Biochemist: A loop tryptophan, with a phenylalanine beside it, marks this site on the RUN domain of human RUN domain-containing protein 3A.

The target sequence is: DDSSEEFVNFAAILEQILSHRFKACAPAGPVSWFSSDGQRGFWDYIRLACSKVPNNCVSSIENMENISTARAKGRAWIRVALMEKRMSEYITTALRDTRTTRRFYDSGAIMLRDEATILTGMLIGLSAIDFSFCLKGE

The starting nanobody is: EVKLVESGGGLVQPGGSLRLSCAASGFTFDILAMGWYRQTPGKQRDLVADIMANGTTRYGDSVKGRFTISRDNTKNTVYLQMNSLKPEDTAVYYCAALDDDPSFDTYWGQGTQVTVSS

Structure prediction before any mutation:
């Protein structure tokens, strides 16, 4: 069950990591590239950085009914990637695209730290296994 | 050097259709994504639609189901088919492109006026 309290909490932590020092569009600032409603979210970054992942879910997420904002699409992507046990693949691919990552994140962001690649991948892998057991147990 | 040329704007009655096109030239790197934004006086530019090199599309809420974006990668050209037009669609429509060159943010066209009124 992907609505378990443990899954929800872990997904929220991932969202915070992906949002940390993300370059969101200011309310009065220039329109950012790929903003769907005048505000950018980490989904705008993921859809570009992960476009080369084989059989990725980007197109499926973009076509979901009742999911229209970058924030909602980002949350849906986190859920799908964890349930399919592909989060490590997406994050690793995204972090290898240093140019895209620097376009979307300010200096000091967790996603720009060299050590975060190893730690993020390990945490995602371990948590995905734990959440899968939790979901089945409830 | 880098140039985006829009065409297809104009005056149309409510319920009508228009097709916008935008041709990109002068790029020395791959174009990762192309798209359309629109702006009315006194407001910020809003995303209308974009399309990535792999064909993945995205639409703004107010145009979903009415507009269709497509891309001809061999000509670096993007098209926006606009159906069931409403007065609220009246705006200057700008073509935009994002290339693979880290030195540039985003390239913009000069814009083309679309007016929907009786």
């Amino acid at each position: 069950d992907d609505s378990s309290e443990e899954f929800v909490n872990f997904a929220a932590i991932l969202e915070q990591i992906l949002s940390h020092r993300f370059k969101a569009c200011a309310p009065a600032g220039p329109v950012s590239w790929f903003s769907s409603d005048g505000q950018r979210g980490f989904w705008d970054y993921i859809r570009l950085a992960c476009s080369k992942v084989p059989n990725n879910c980007v197109s499926s997420i973009e076509n979901m009914e009742n999911i229209s904002t970058a924030r909602a699409k980002g949350r849906a992507w986190i859920r799908v990637a964890l349930m399919e046990k592909r989060m490590s693949e997406y994050i690793t691919t995204a972090l290898r695209d240093t140019r895209t990552t620097r376009r979307f994140y300010d200096s000091g962001a967790i996603m720009l730290r060299d050590e975060a690649t190893i730690l993020t991948g390990m945490l995602i892998g371990l948590s995905a296994i734990d959440f899968s057991f939790c979901l089945k147990g409830e | 050097e880098v140039k985006l040329v829009e065409s297809g704007g104009g005056l149309v009655q409510p319920g009508g259709s228009l097709r916008l096109s935008c041709a990109a030239s002068g790029f020395t790197f791959d174009i990762l994504a192309m798209g359309w934004y629109r702006q009315t006086p006194g407001k910020q530019r809003d995303l209308v639609a974009d399309i990535m090199a792999n064909g993945t599309t995205r639409y703004g809420d107010s145009v979903k189901g009415r507009f269709t974006i497509s891309r001809d990668n061999t000509k670096n050209t993007v098209y926006l088919q606009m159906n069931s037009l409403k007065p609220e669609d009246t705006a200057v429509y700008y073509c935009a492109a994002l290339d693979d060159d880290p030195s540039f943010d985003t390239y913009w066209g000069q814009g083309t006026q679309v007016t929907v009124s009786s």

How do they meet?

Structural biologist: All structures and outcomes here are computed predictions, untested by experiment. The binder's Ala33, Tyr37, Ala96, Leu98 and Thr106 surround that tryptophan, target Trp33. Binder Asp50 and Arg58 form salt bridges with target Arg47 and Asp44, respectively.

Biochemist: In the first round, does binding get worse or better with A33Y+T57K+R58E?

Structural biologist: Worse, the prediction says. Binder Ala33 originally sits against target Trp33 and Phe34, where tyrosine may be too bulky, while Thr57 only grazes target Glu62. Reversing binder Arg58's charge could repel target Asp44 and Glu62. The variant cannot be placed reliably, so these are inferences.

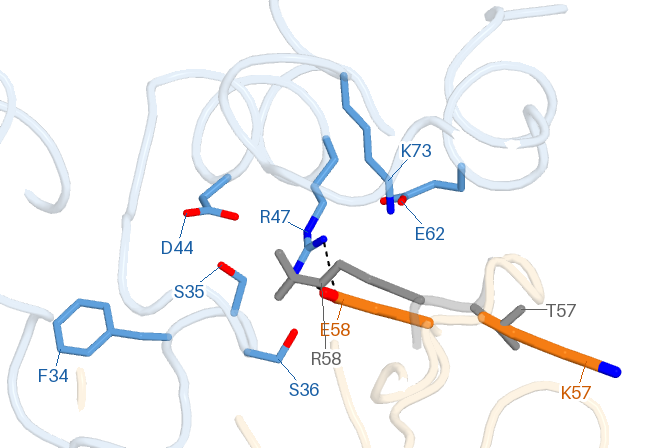
R58E and T57K near target Asp44, Arg47 and Glu62, with old side chains gray, new ones orange and target residues blue. In every panel, a dashed line is a polar contact in that particular model; only those that persist from model to model count as bonds in the text.

Biochemist: Hypothetically, would A33I+D50Y+L98E make it a worse binder or a better one?

Structural biologist: Worse, as modelled. No dependable pose emerges, but losing binder Asp50 removes the charge paired with target Arg47. Replacing binder Leu98 also brings a carboxylate toward target Trp33, Phe34 and Leu48, probably a costly place to bury one.

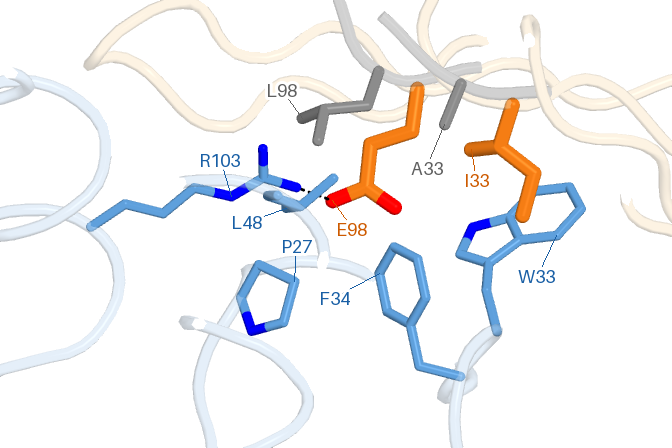
L98E and A33I beside target Trp33, Phe34 and Leu48.

Biochemist: Would R58V+L98V+D99Q be preferred over the starting design?

Structural biologist: No, the start is predicted to bind better and remains the current lead. The new contacts are uncertain. Valine cannot reproduce binder Arg58's salt bridge and may lack Leu98's reach. Binder Asp99 bonds to target Arg103 through its backbone, which glutamine could also do.

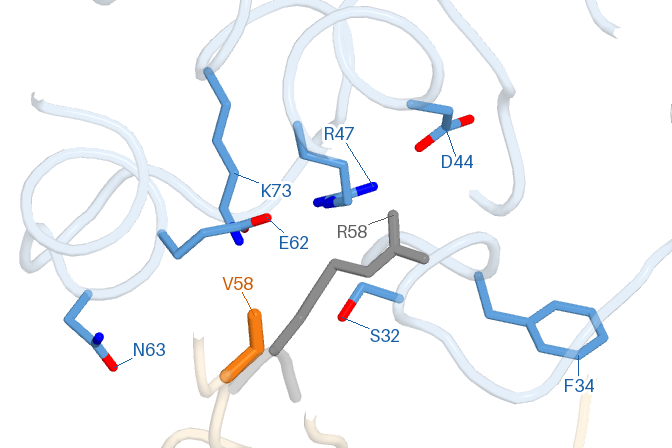
R58V near target Asp44, Arg47 and Glu62.

Biochemist: Is M52L+T56V+P102E harmful or helpful?

Structural biologist: Helpful, by prediction, so all three carry forward. Binder Glu102 keeps proline's contact with target Arg99 and adds a salt bridge to target Arg102. That may outweigh thinner packing: binder Leu52 retains target Arg47 but loses methionine's contacts with Leu48 and Ser51, and binder Val56 merely brushes target Ser59, where threonine rested.

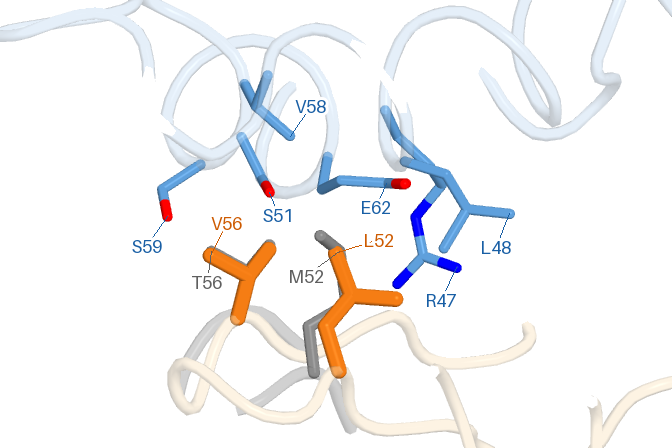
M52L and T56V alongside target Arg47, Leu48, Ser51 and Ser59.

Biochemist: Should I prioritize R58F+F104W+D105V when choosing binders to make?

Structural biologist: No, predicted binding falls sharply, with no trustworthy pose. In the current lead, binder Arg58 pairs with target Asp44, binder Phe104 leans on target Lys23, and binder Asp105 skims target Arg103. Losing the salt bridge may contribute, but the replacements cannot be separated.

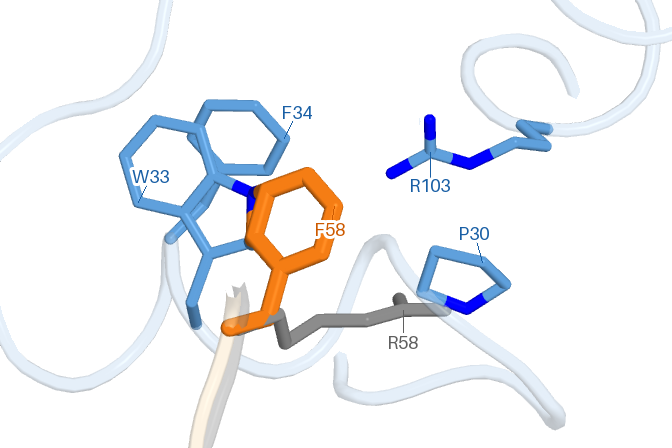
R58F with target Pro30, Trp33, Phe34 and Arg103, the old binder laid onto the new pose.

Biochemist: Can you tell me whether binding gets worse or better with A33I+L52T+N54G?

Structural biologist: Better, the models suggest, and this becomes the current lead. Binder Ile33 reaches target Trp33 and Leu48, whereas alanine had by now lost steady contact. Binder Thr52 meets target Leu48 instead of Arg47, and binder Gly54 gives up asparagine's hydrogen bond to target Ser51.

The pose shifts: binder Val56 settles against target Ser51 and Val58, and binder Thr57's backbone bonds to target Ser59, although binder Arg58 loses its salt bridge. Added hydrophobic packing plausibly compensates. A33I also appears in an earlier losing set, so its companions matter.

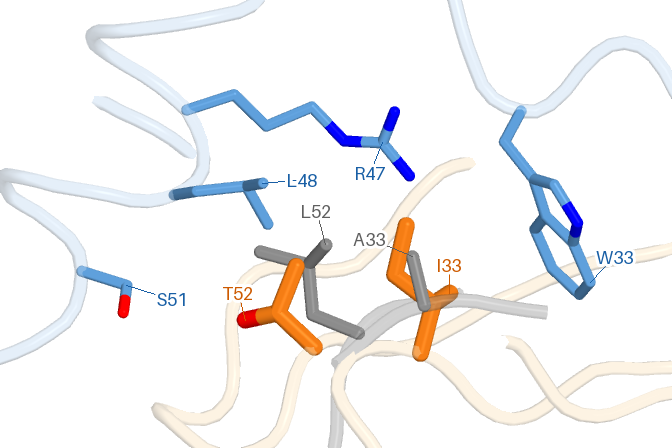
L52T and A33I among target Trp33, Arg47, Leu48 and Ser51.

Biochemist: Would A53E+T57P+D99E make this binder worse or better?

Structural biologist: Probably worse, though the prediction is uncertain. Binder Thr57 makes backbone hydrogen bonds to target Ser59 and Asn63; proline, lacking an amide hydrogen, keeps only the latter. Binder Glu53, like alanine, finds no steady partner, and Glu99 gains only a glancing contact with target Arg103.

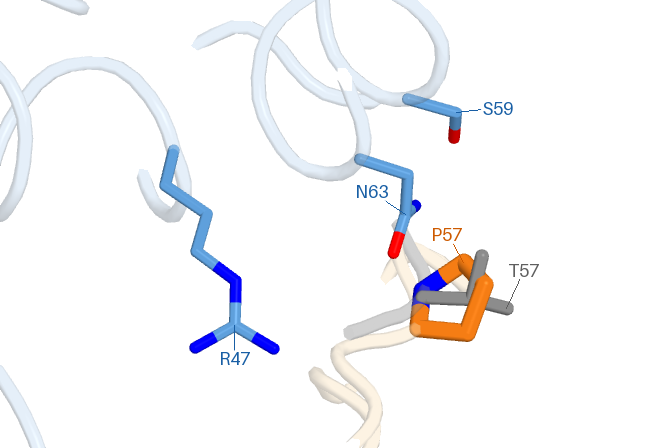
T57P next to target Arg47, Ser59 and Asn63.

Biochemist: Would T57Y+D100Y+F104Q be preferred over the current lead?

Structural biologist: No, the current lead is expected to bind better. Binder Tyr57 preserves the backbone bonds and adds packing. Binder Tyr100 gains a hydrogen bond to target Asp97 but forfeits aspartate's salt bridges to target Arg99 and Arg103. Binder Gln104 abandons phenylalanine's contacts with target Phe34 and Arg103. Those losses plausibly dominate.

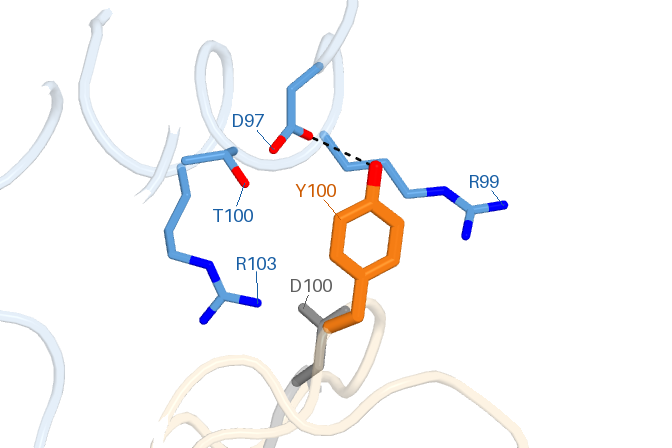
D100Y beside target Asp97, Arg99 and Arg103.

Biochemist: Is F29G+A53E+D99E harmful or helpful?

Structural biologist: Apparently helpful in the models, making it the current lead. Binder Glu53 now forms a salt bridge with target Lys52, which alanine could not. Binder Phe29 scarcely touched target Arg99, and neither Gly29 nor Glu99 of the binder holds a steady contact. The new charge pair is the likeliest explanation, although it is absent when both glutamates accompany T57P.

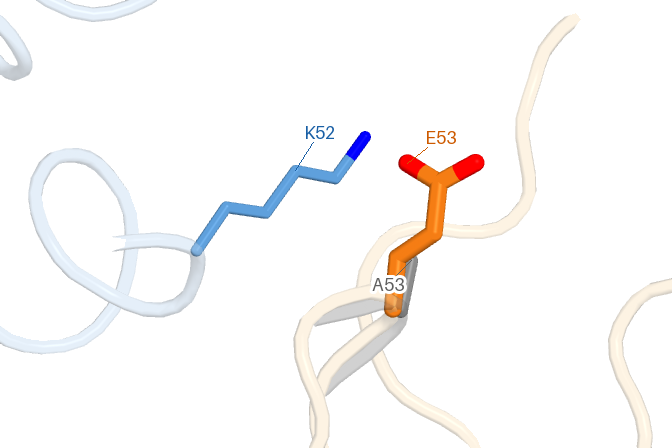
A53E with target Lys52.

Biochemist: Should I prioritize V56L+L98W+D100Y?

Structural biologist: No, computed binding drops steeply, and the pose is unresolved. Binder Val56 fits against target Ser51, Val58 and Ser59, and binder Leu98 against target Trp33 and Phe34, so larger side chains may crowd both spots. Binder Asp100's salt bridges are also sacrificed.

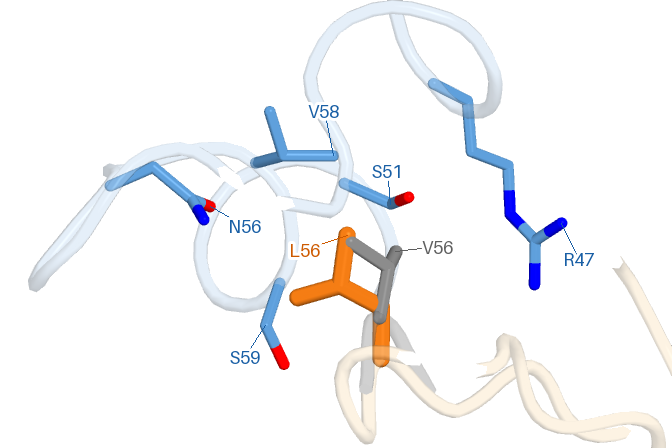
V56L near target Ser51, Val58 and Ser59.

Biochemist: Does binding get worse or better with I33E+G54S+V56T?

Structural biologist: Much worse, by prediction. Without a credible pose, I can only infer that charge at binder position 33 suits target Trp33 and Leu48 poorly. Binder Ser54 adds a side chain where glycine skirts target Ser51 and Lys52, and binder Thr56 makes a packed position more polar.

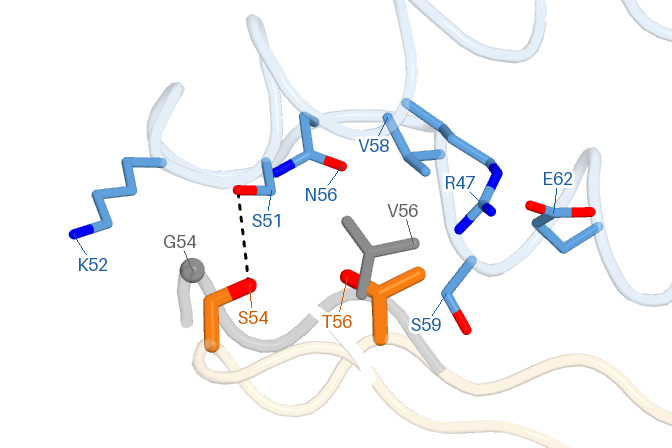
V56T and G54S alongside target Ser51, Lys52, Val58 and Ser59.

Biochemist: Hypothetically, would V56S+F104W+T106W weaken or strengthen binding?

Structural biologist: Weaken it greatly, as modelled. Binder Ser56 keeps target Val58 and bonds to target Asn56, but loses valine's packing against Ser51 and Ser59. Binder Trp104 gains other neighbours while leaving target Phe34. Binder Trp106 trades threonine's hydrogen bond to target Trp33 for one to target Ala28's backbone. Binder Ile33 and Asp50 both come off target Trp33, suggesting that the added bulk disturbs the central fit.

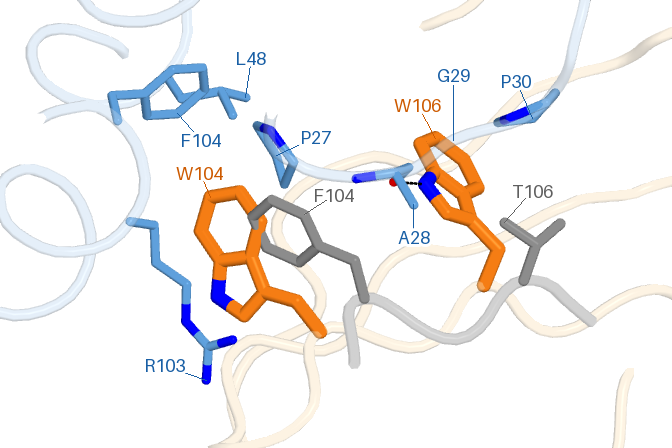
F104W and T106W among target Pro27, Ala28, Pro30 and Arg103.

Biochemist: Would V56T+T57A+E102P be preferred for engaging the target?

Structural biologist: No, the current lead is predicted to bind far better. Binder Thr56 hydrogen-bonds to target Ser51's backbone instead of packing there, binder Ala57 keeps the backbone bonds, and Pro102, like the glutamate, hardly meets the target. Binder Glu53 loses packing against target Lys52. These modest changes do not explain so large a drop.

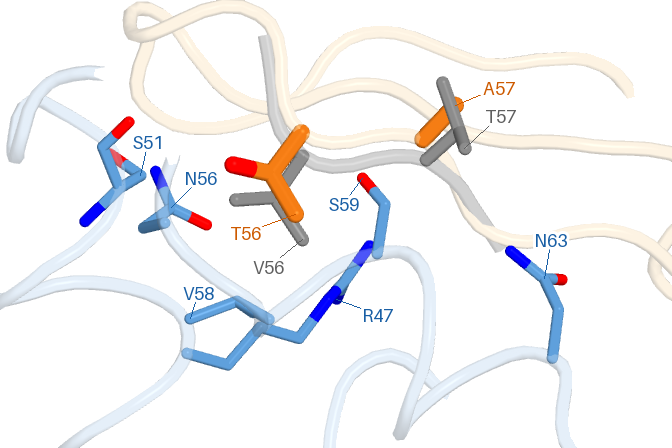
V56T and T57A beside target Ser51, Val58, Ser59 and Asn63.

Biochemist: Is V56T+T57P+F104M harmful or helpful?

Structural biologist: Harmful, the prediction indicates. Binder Thr56 still meets target Val58 and Ser59 but leaves Ser51, and binder Pro57 again loses the bond to target Ser59. Binder Met104 retains target Arg103 without the ring's contacts to target Pro27 and Phe34. Binder Glu53's salt bridge disappears too, so several losses may contribute.

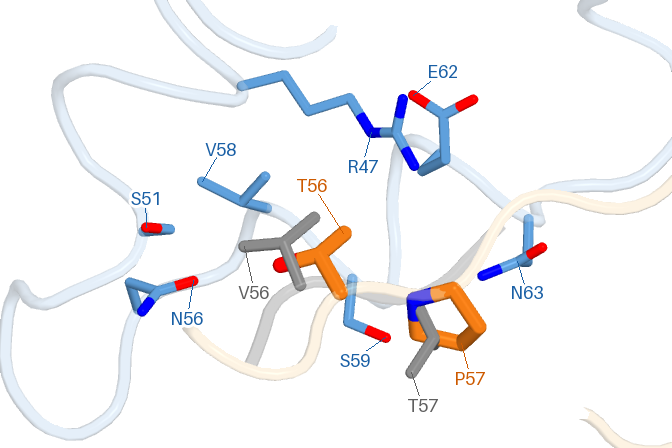
V56T and T57P near target Arg47, Ser59, Glu62 and Asn63.

Biochemist: Which design comes out best overall?

Structural biologist: The one carrying F29G+A33I+M52T+A53E+N54G+T56V+D99E+P102E. It is predicted to bind far better than the start, with moderate confidence in its interface.

Its sequence is: EVKLVESGGGLVQPGGSLRLSCAASGFTGDILIMGWYRQTPGKQRDLVADITEGGVTRYGDSVKGRFTISRDNTKNTVYLQMNSLKPEDTAVYYCAALEDDESFDTYWGQGTQVTVSS

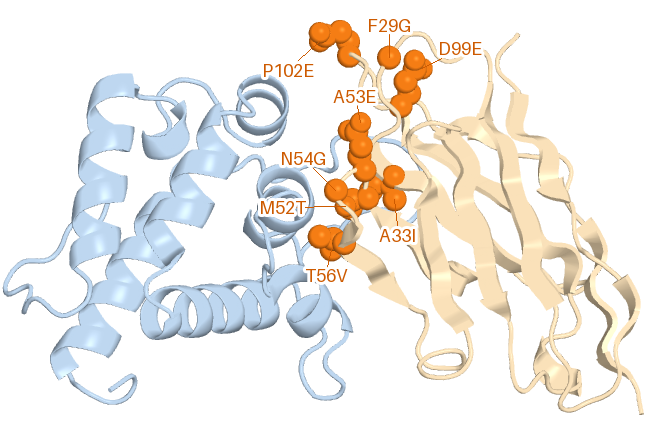
The whole final complex, with the target pale blue, the binder pale orange and side chains that differ from the start as orange spheres.

Biochemist: So what does this target want from a binder?

Structural biologist: The predictions favor a close, largely hydrophobic fit around target Trp33 and Phe34, supplied by binder Ile33, Ala96, Leu98 and Phe104, with Thr106 adding a hydrogen bond and Arg58 further packing. Along the target helix bearing Ser59 and Asn63, they favor a compact valine at binder position 56 and a backbone free to hydrogen-bond at 57. Acidic binder residues suit the surrounding positive charges: Asp50 for target Arg47, Glu53 for target Lys52, and Asp100 for target Arg99 and Arg103.

They disfavor sets that put charge at binder positions 33 or 98, proline at 57 or tryptophan at 98, 104 or 106, and sets that replace the binder's Val56, Arg58, Asp100 or Phe104. Every round changes several residues together, so each single-position preference remains an inference.